User: The target is bacterial V-type ATP synthase subunit F.

Target sequence: MKLAIIGERDFIWGFKGVGFSIFPVSDSSQVARALDAIGKGDYSLVYITETFAKAFLEKIDEVSKMAKVDITIIPGIQEKKLGLEKLRKIAIRAVGADIFSESQGVG

Starting binder: SEYLKELLLQIRILEKRIKKTKNKRVRRILERAKNRAESQAKRLIKREEEGEEEDEEEELIALITILIALIAIHAAAIAA

A model of the two together, with the target as the first chain:
Amino acid sequence: MKLAIIGERDFIWGFKGVGFSIFPVSDSSQVARALDAIGKGDYSLVYITETFAKAFLEKIDEVSKMAKVDITIIPGIQEKKLGLEKLRKIAIRAVGADIFSESQGVG
Amino acid sequence: SEYLKELLLQIRILEKRIKKTKNKRVRRILERAKNRAESQAKRLIKREEEGEEEDEEEELIALITILIALIAIHAAAIAA
């Protein structure tokens, strides 16, 4: 199982330390190249920050279908004022699963 | 702090998920995410012991660390 994340370098660099392939991007051409690389790779799950996902929703859907890879949009945490509540709402919406319920179900 | 409470919760969830995860690559991702969360939690505990107030940079680092844990847990759930 191969995991990748696409987004701003300062945000995503920490994911490299946990075993993700990282695709740092700062403009649209870099995002397009990252998505092309995802399409040619053997990735099972890919995450992309909301900041860069908005302009590429159609290409993300296309690559996901062609390469049979799950591409999940995650919060645009580059907005420095994200709180835990906003992060939870965005993560539930972006990942399509109630991971906060599992996180909070232990009482 | 709220960030410290959330980090401690994520560490407990990561521990449980690691025990359930048989895929070695996914388990290593969970273990590394847990180690990162533990390091951040230790840092926040030290700041509270020294009486330091919240710092935007430290809050952002804690949020990113929590997000890494949530994404690792999500990836493990899909791998199951």

Reply: All structures and binding effects here are a model's predictions, with nothing measured experimentally.

User: What does E2→A/I68→W/A75→S do to the binder?

Reply: It is predicted to weaken binding, so the starting design stays. On the binder's third helix, I68 originally rests against target G14, F15 and V18, and A75 against target L3, while E2 has no steady partner. The variant cannot be placed reliably. Tryptophan may be too bulky, but no replacement is tested alone.

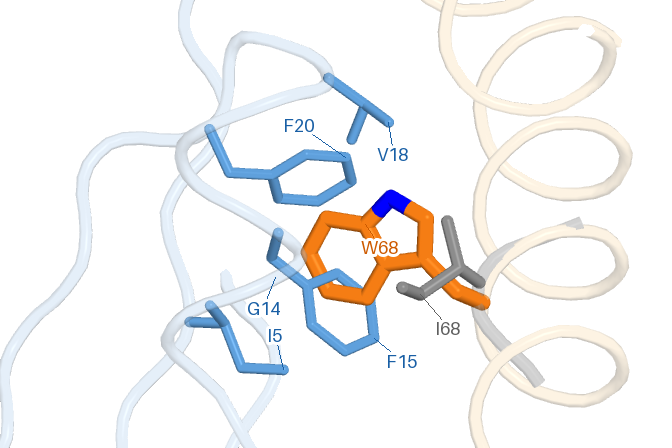
I68→W overlaid on the earlier pose, with the old side chain gray, the new one orange, and target residues including G14, F15 and V18 blue. The close-ups each come from a single predicted structure, whose polar contacts are dashed; the text counts only contacts that most of the models share.

User: What about A33→K?

Reply: Binding is predicted to weaken sharply. The small alanine on helix 2 just grazes target V18, and with lysine no dependable pose emerges. A long, charged side chain probably fits poorly beside that hydrophobic residue.

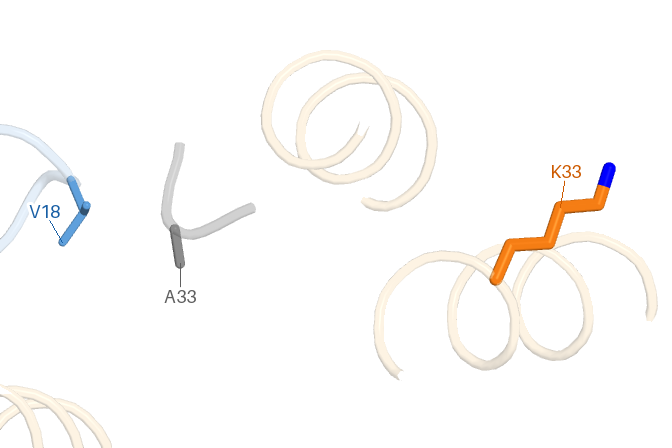
A33→K overlaid on the earlier pose, beside target V18.

User: And I64→Y?

Reply: This replacement is predicted to strengthen binding greatly, giving the best design so far. Isoleucine on helix 3 lies against target F11 and I77. Tyrosine packs against target F11, G14 and F15 and hydrogen-bonds to the backbone of F11 and G14. Its ring plausibly covers the hydrophobic patch while its hydroxyl anchors it.

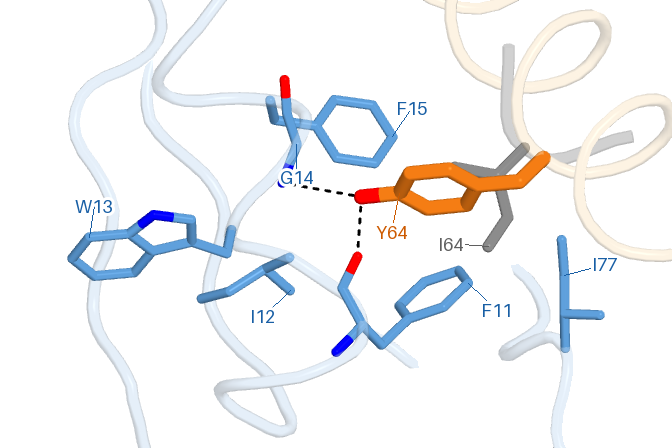
I64→Y among target F11, G14, F15 and I77.

User: With Y64 in place, what does R17→K/I68→M do?

Reply: The pair is predicted to impair binding and is dropped. Binder position 17 loses a faint touch on target I99, while methionine keeps isoleucine's partners, target F15 and V18. Elsewhere, binder R36 takes over from I29 at target V18, and binder L63 leaves target L84. These exchanges offer no clear explanation.

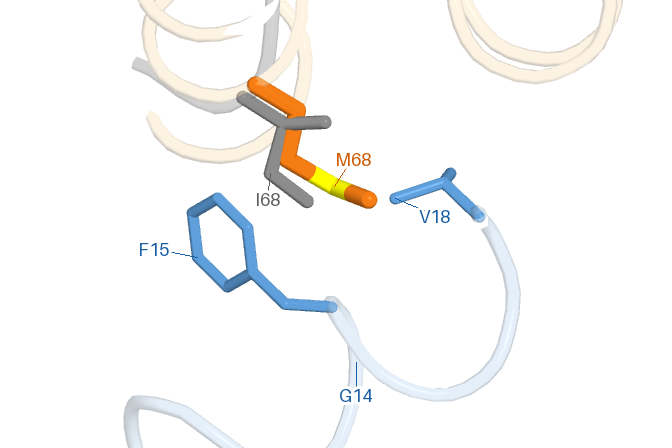
I68→M beside target G14, F15 and V18.

User: How does H74→L fare?

Reply: It is predicted to weaken binding severely. Binder H74, on helix 3, hydrogen-bonds to target Y47 and nestles among L45, Y47, A94 and V95. The leucine variant has no reliable placement, suggesting that hydrophobic bulk cannot substitute for histidine's shape and hydrogen bond.

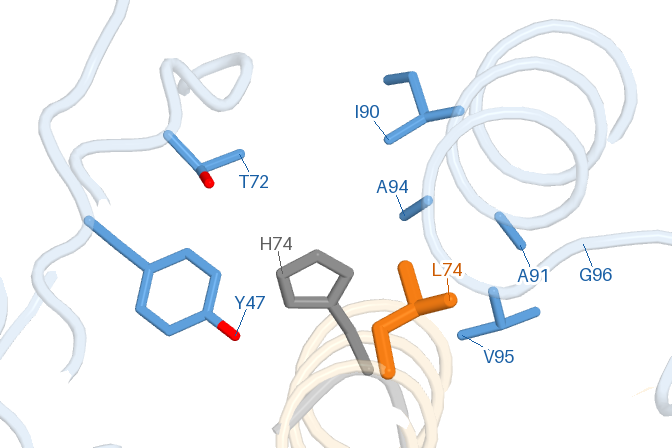
H74→L overlaid on the earlier pose, near target Y47, A94 and V95.

User: What happens with E59→R/I61→A/I78→V?

Reply: Together they are predicted to improve binding, and all three carry forward. Binder positions 59 and 61 have no steady target contact before or after. The smaller valine at 78 still meets target L45, and binder A75 gains contact with target L3. The helix end may settle more snugly, though no single replacement can take the credit.

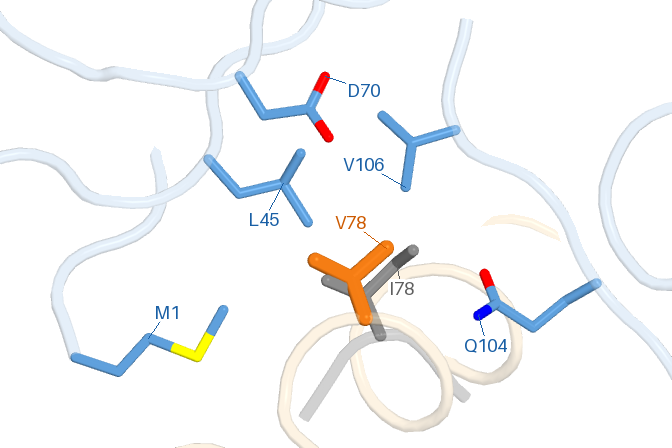
I78→V near target M1, L45 and D70.

User: And A61→I/Y64→I/V78→I?

Reply: Restoring these starting residues is predicted to impair binding greatly. Binder position 61 still lacks a partner, and 78 still meets target L45. Position 64, however, loses its backbone hydrogen bonds and its packing against target G14 and F15. Given the earlier result for I64→Y alone, losing tyrosine is the likeliest cause.

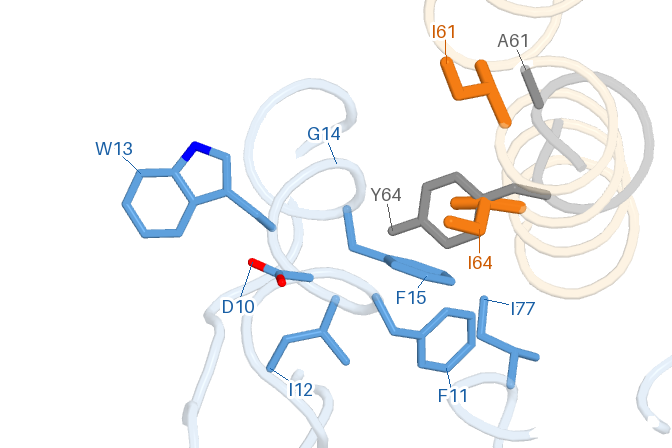
Y64→I/A61→I with target F11, G14, F15 and I77.

User: What does L9→Y/A75→Q do?

Reply: This variant is predicted to weaken binding substantially. In the best design so far, L9 on helix 1 has no steady partner, while A75 touches target L3 and hydrogen-bonds through its backbone to target Y47. The new pose is uncertain. Glutamine may crowd a space suited to alanine, although the tyrosine could contribute.

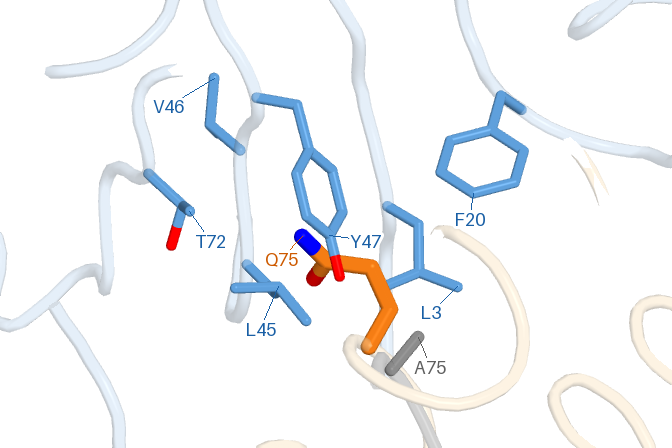
A75→Q overlaid on the earlier pose, near target L3, L45 and Y47.

User: What about S39→R/L67→S?

Reply: Binding is predicted to strengthen, making this the best design so far. Binder position 39 has no steady target contact either way. Leucine at 67 packs against target F11 and L87, whereas serine only brushes L84 and L87.

The binder shifts: its E2, Y3 and E6 leave target L84, its E2 forms a salt bridge with target K81, and its I13 and L63 reach target F100 and K80, respectively. A smaller residue at 67 may permit this new seating, but its effect is not isolated.

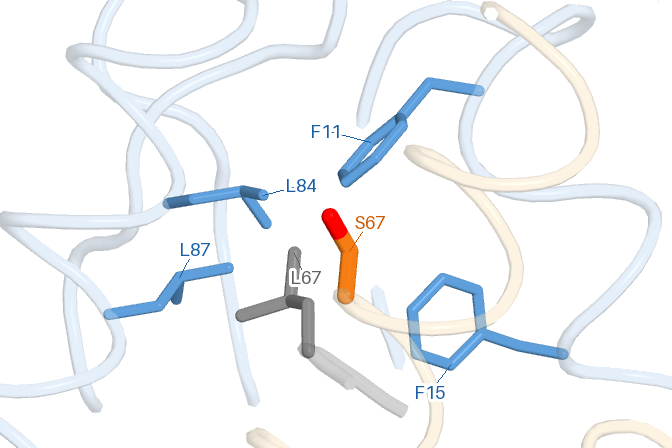
L67→S among target F11, F15, L84 and L87.

User: How does L9→I/Q10→P/A75→P fare?

Reply: It is predicted to impair binding severely. Beforehand, binder L9 rests on target F100, binder Q10 grazes it, and the backbone of binder A75 bonds to target Y47. Afterward, no trustworthy pose emerges. Proline lacks the backbone hydrogen a helix needs, so helices 1 and 3 may both be disrupted.

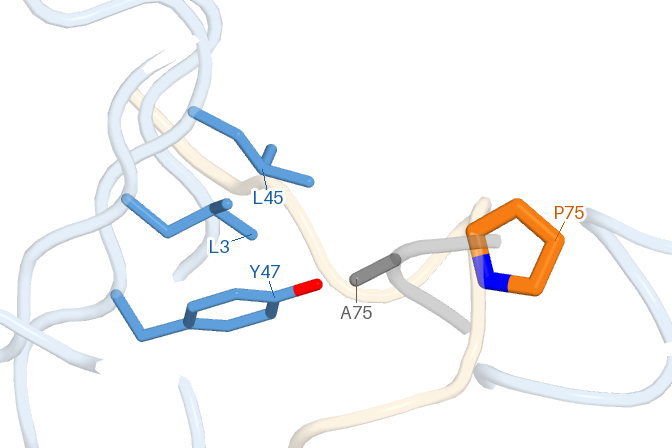
A75→P overlaid on the earlier pose, near target L3, L45 and Y47.

User: And L70→I/H74→L/A75→Y?

Reply: These replacements are predicted to weaken binding greatly. Binder L70 normally lies against target L87, R88 and F100, while binder H74 and A75 both hydrogen-bond to target Y47. The variant's placement is unresolved. H74→L is already damaging alone, so this says little about the other two.

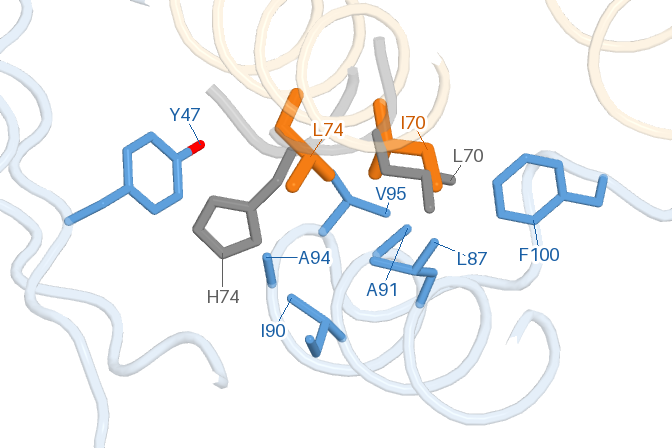
H74→L/L70→I with target Y47, L87, A94 and F100.

User: What happens with S67→E/L70→M?

Reply: Predicted binding is essentially unchanged, and neither is kept. Glutamate packs against target L87, which serine only brushes. Methionine retains target L87 and F100 and trades R88 for L84, so another flexible hydrophobic side chain seems acceptable at binder position 70.

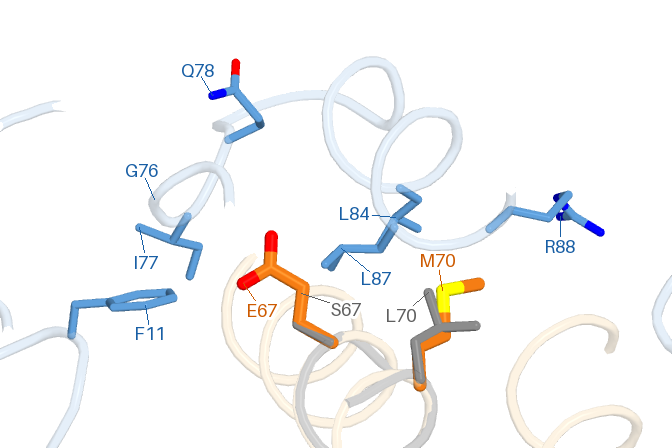
L70→M/S67→E near target L84, L87 and R88.

User: What does R12→W/H74→F do?

Reply: The pair is predicted to impair binding heavily. Binder R12 has no steady partner, but H74 bonds to target Y47 and also packs among target T72, I90, A91 and A94. The variant finds no convincing pose. Phenylalanine offers a ring but, like leucine, no side-chain hydrogen bond. That points to the bond's importance, though tryptophan may share the blame.

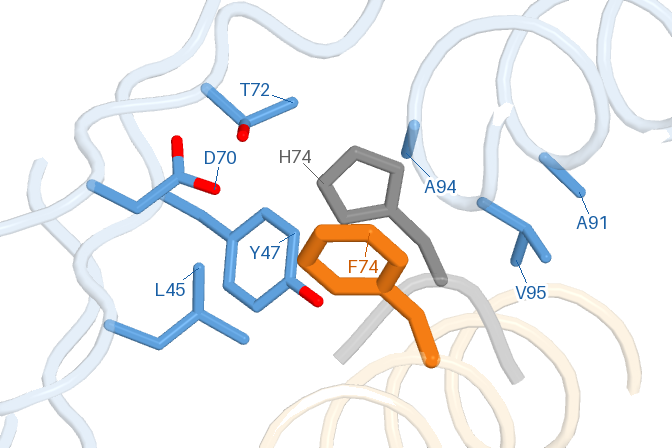
H74→F among target Y47, T72, A91 and A94.

User: What about L9→H/E56→I?

Reply: Binding is predicted to weaken markedly. Binder position 9 moves from target F100 to S103, and position 56 on helix 3 loses its salt bridge to target K80. The bridge from binder E2 to target K81 also disappears. Histidine may suit the hydrophobic contact less well than leucine, but either replacement could matter.

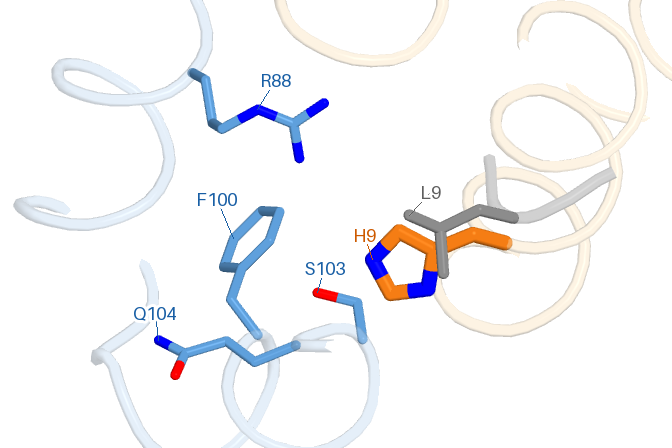
L9→H near target F100 and S103.

User: And R17→E/E56→Q?

Reply: This is predicted to leave binding about the same, so the best design so far stays. Binder position 17 gives up a light touch on target V95, and 56 loses its bridge to target K80. That bridge therefore looks dispensable, and its loss alone probably does not explain the previous variant.

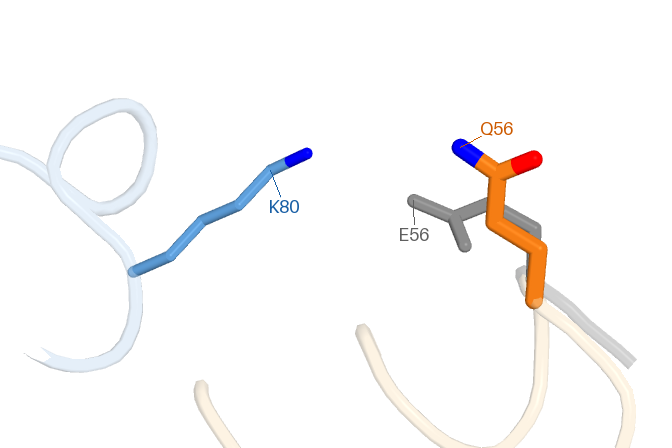
E56→Q beside target K80.

User: How does V26→L/Q40→E/L70→K fare?

Reply: It is predicted to impair binding. Leucine at binder position 26 meets target M1 more fully, and position 40 remains without a partner. Lysine at 70 loses leucine's contacts with target L87, R88 and F100, and the binder shifts, breaking its salt bridges to target K81 and R88. A positive charge plausibly suits neither the hydrophobic patch nor its arginine, though this is not tested separately.

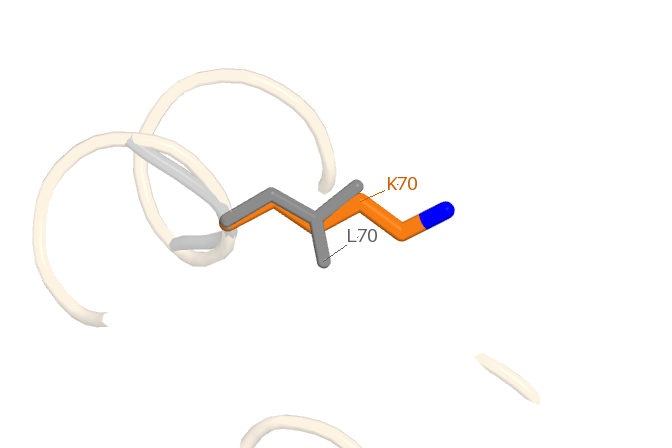
L70→K with the old binder overlaid on the new pose and no target residue near enough to draw.

User: What happens with E6→K/A75→L?

Reply: This variant is predicted to weaken binding sharply. Reversing the charge at binder position 6 removes a salt bridge to target R88. Leucine at 75 keeps the backbone bond to target Y47 and adds packing against M1, L3 and L45. Yet binder I29 loses target L3, and binder Y64 loses its packing against target G14 and F15. Extra bulk may gain local contacts at the expense of the wider fit, although the charge reversal could also be responsible.

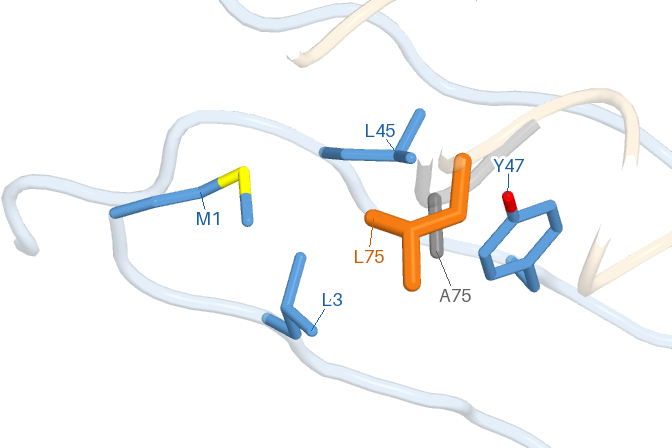
A75→L with the old binder overlaid on the new pose, near target M1, L3, L45 and Y47.

User: And A33→L/E56→P?

Reply: Together they are predicted to impair binding greatly. Binder A33 originally skims target V18 and binder E56 pairs with target K80, but the variant cannot be positioned with confidence. Leucine, like lysine earlier, may be too large at 33, and proline may distort helix 3.

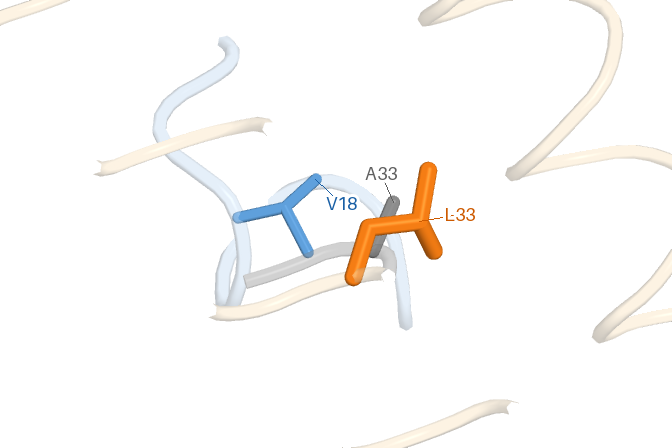
A33→L beside target V18.

User: Which design is best overall?

Reply: The one carrying S39→R/E59→R/I61→A/I64→Y/L67→S/I78→V. This combination is predicted to strengthen binding greatly over the start, with a confidently modelled interface.

Final binder: SEYLKELLLQIRILEKRIKKTKNKRVRRILERAKNRAERQAKRLIKREEEGEEEDEEERLAALYTISIALIAIHAAAVAA

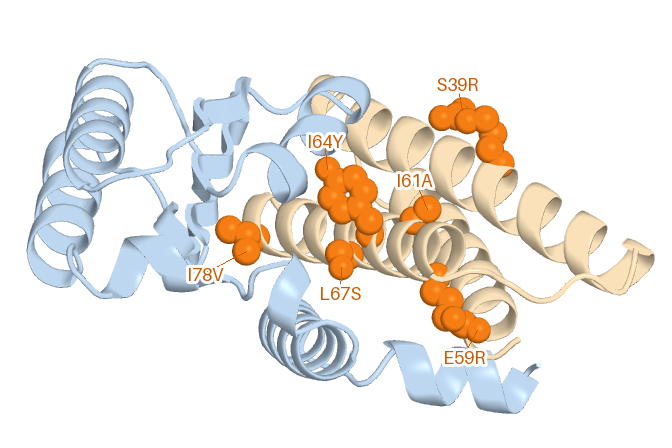
The final complex, with the target pale blue, the binder pale orange and side chains that differ from the start as orange spheres.

User: What does this target want from a binder?

Reply: The predictions favor a largely hydrophobic third helix with two hydrogen-bonding rings: tyrosine at 64 for the backbone of target F11 and G14, and histidine at 74 for target Y47. Between them, binder I68 and I71 cover the patch around target F15, and leucine or perhaps methionine at 70 meets target L87 and F100. On helix 1, hydrophobic L9 and I13 also reach target F100, while acidic E2 and E6 pair with target K81 and R88.

They also favor keeping alanine at binder positions 33 and 75, and accommodate serine at 67 and valine at 78, though most of that evidence comes from combined replacements. They argue against losing either hydrogen-bonding ring and, less directly, against bulk at 75, positive charge at 6 or 70, and proline within the helices.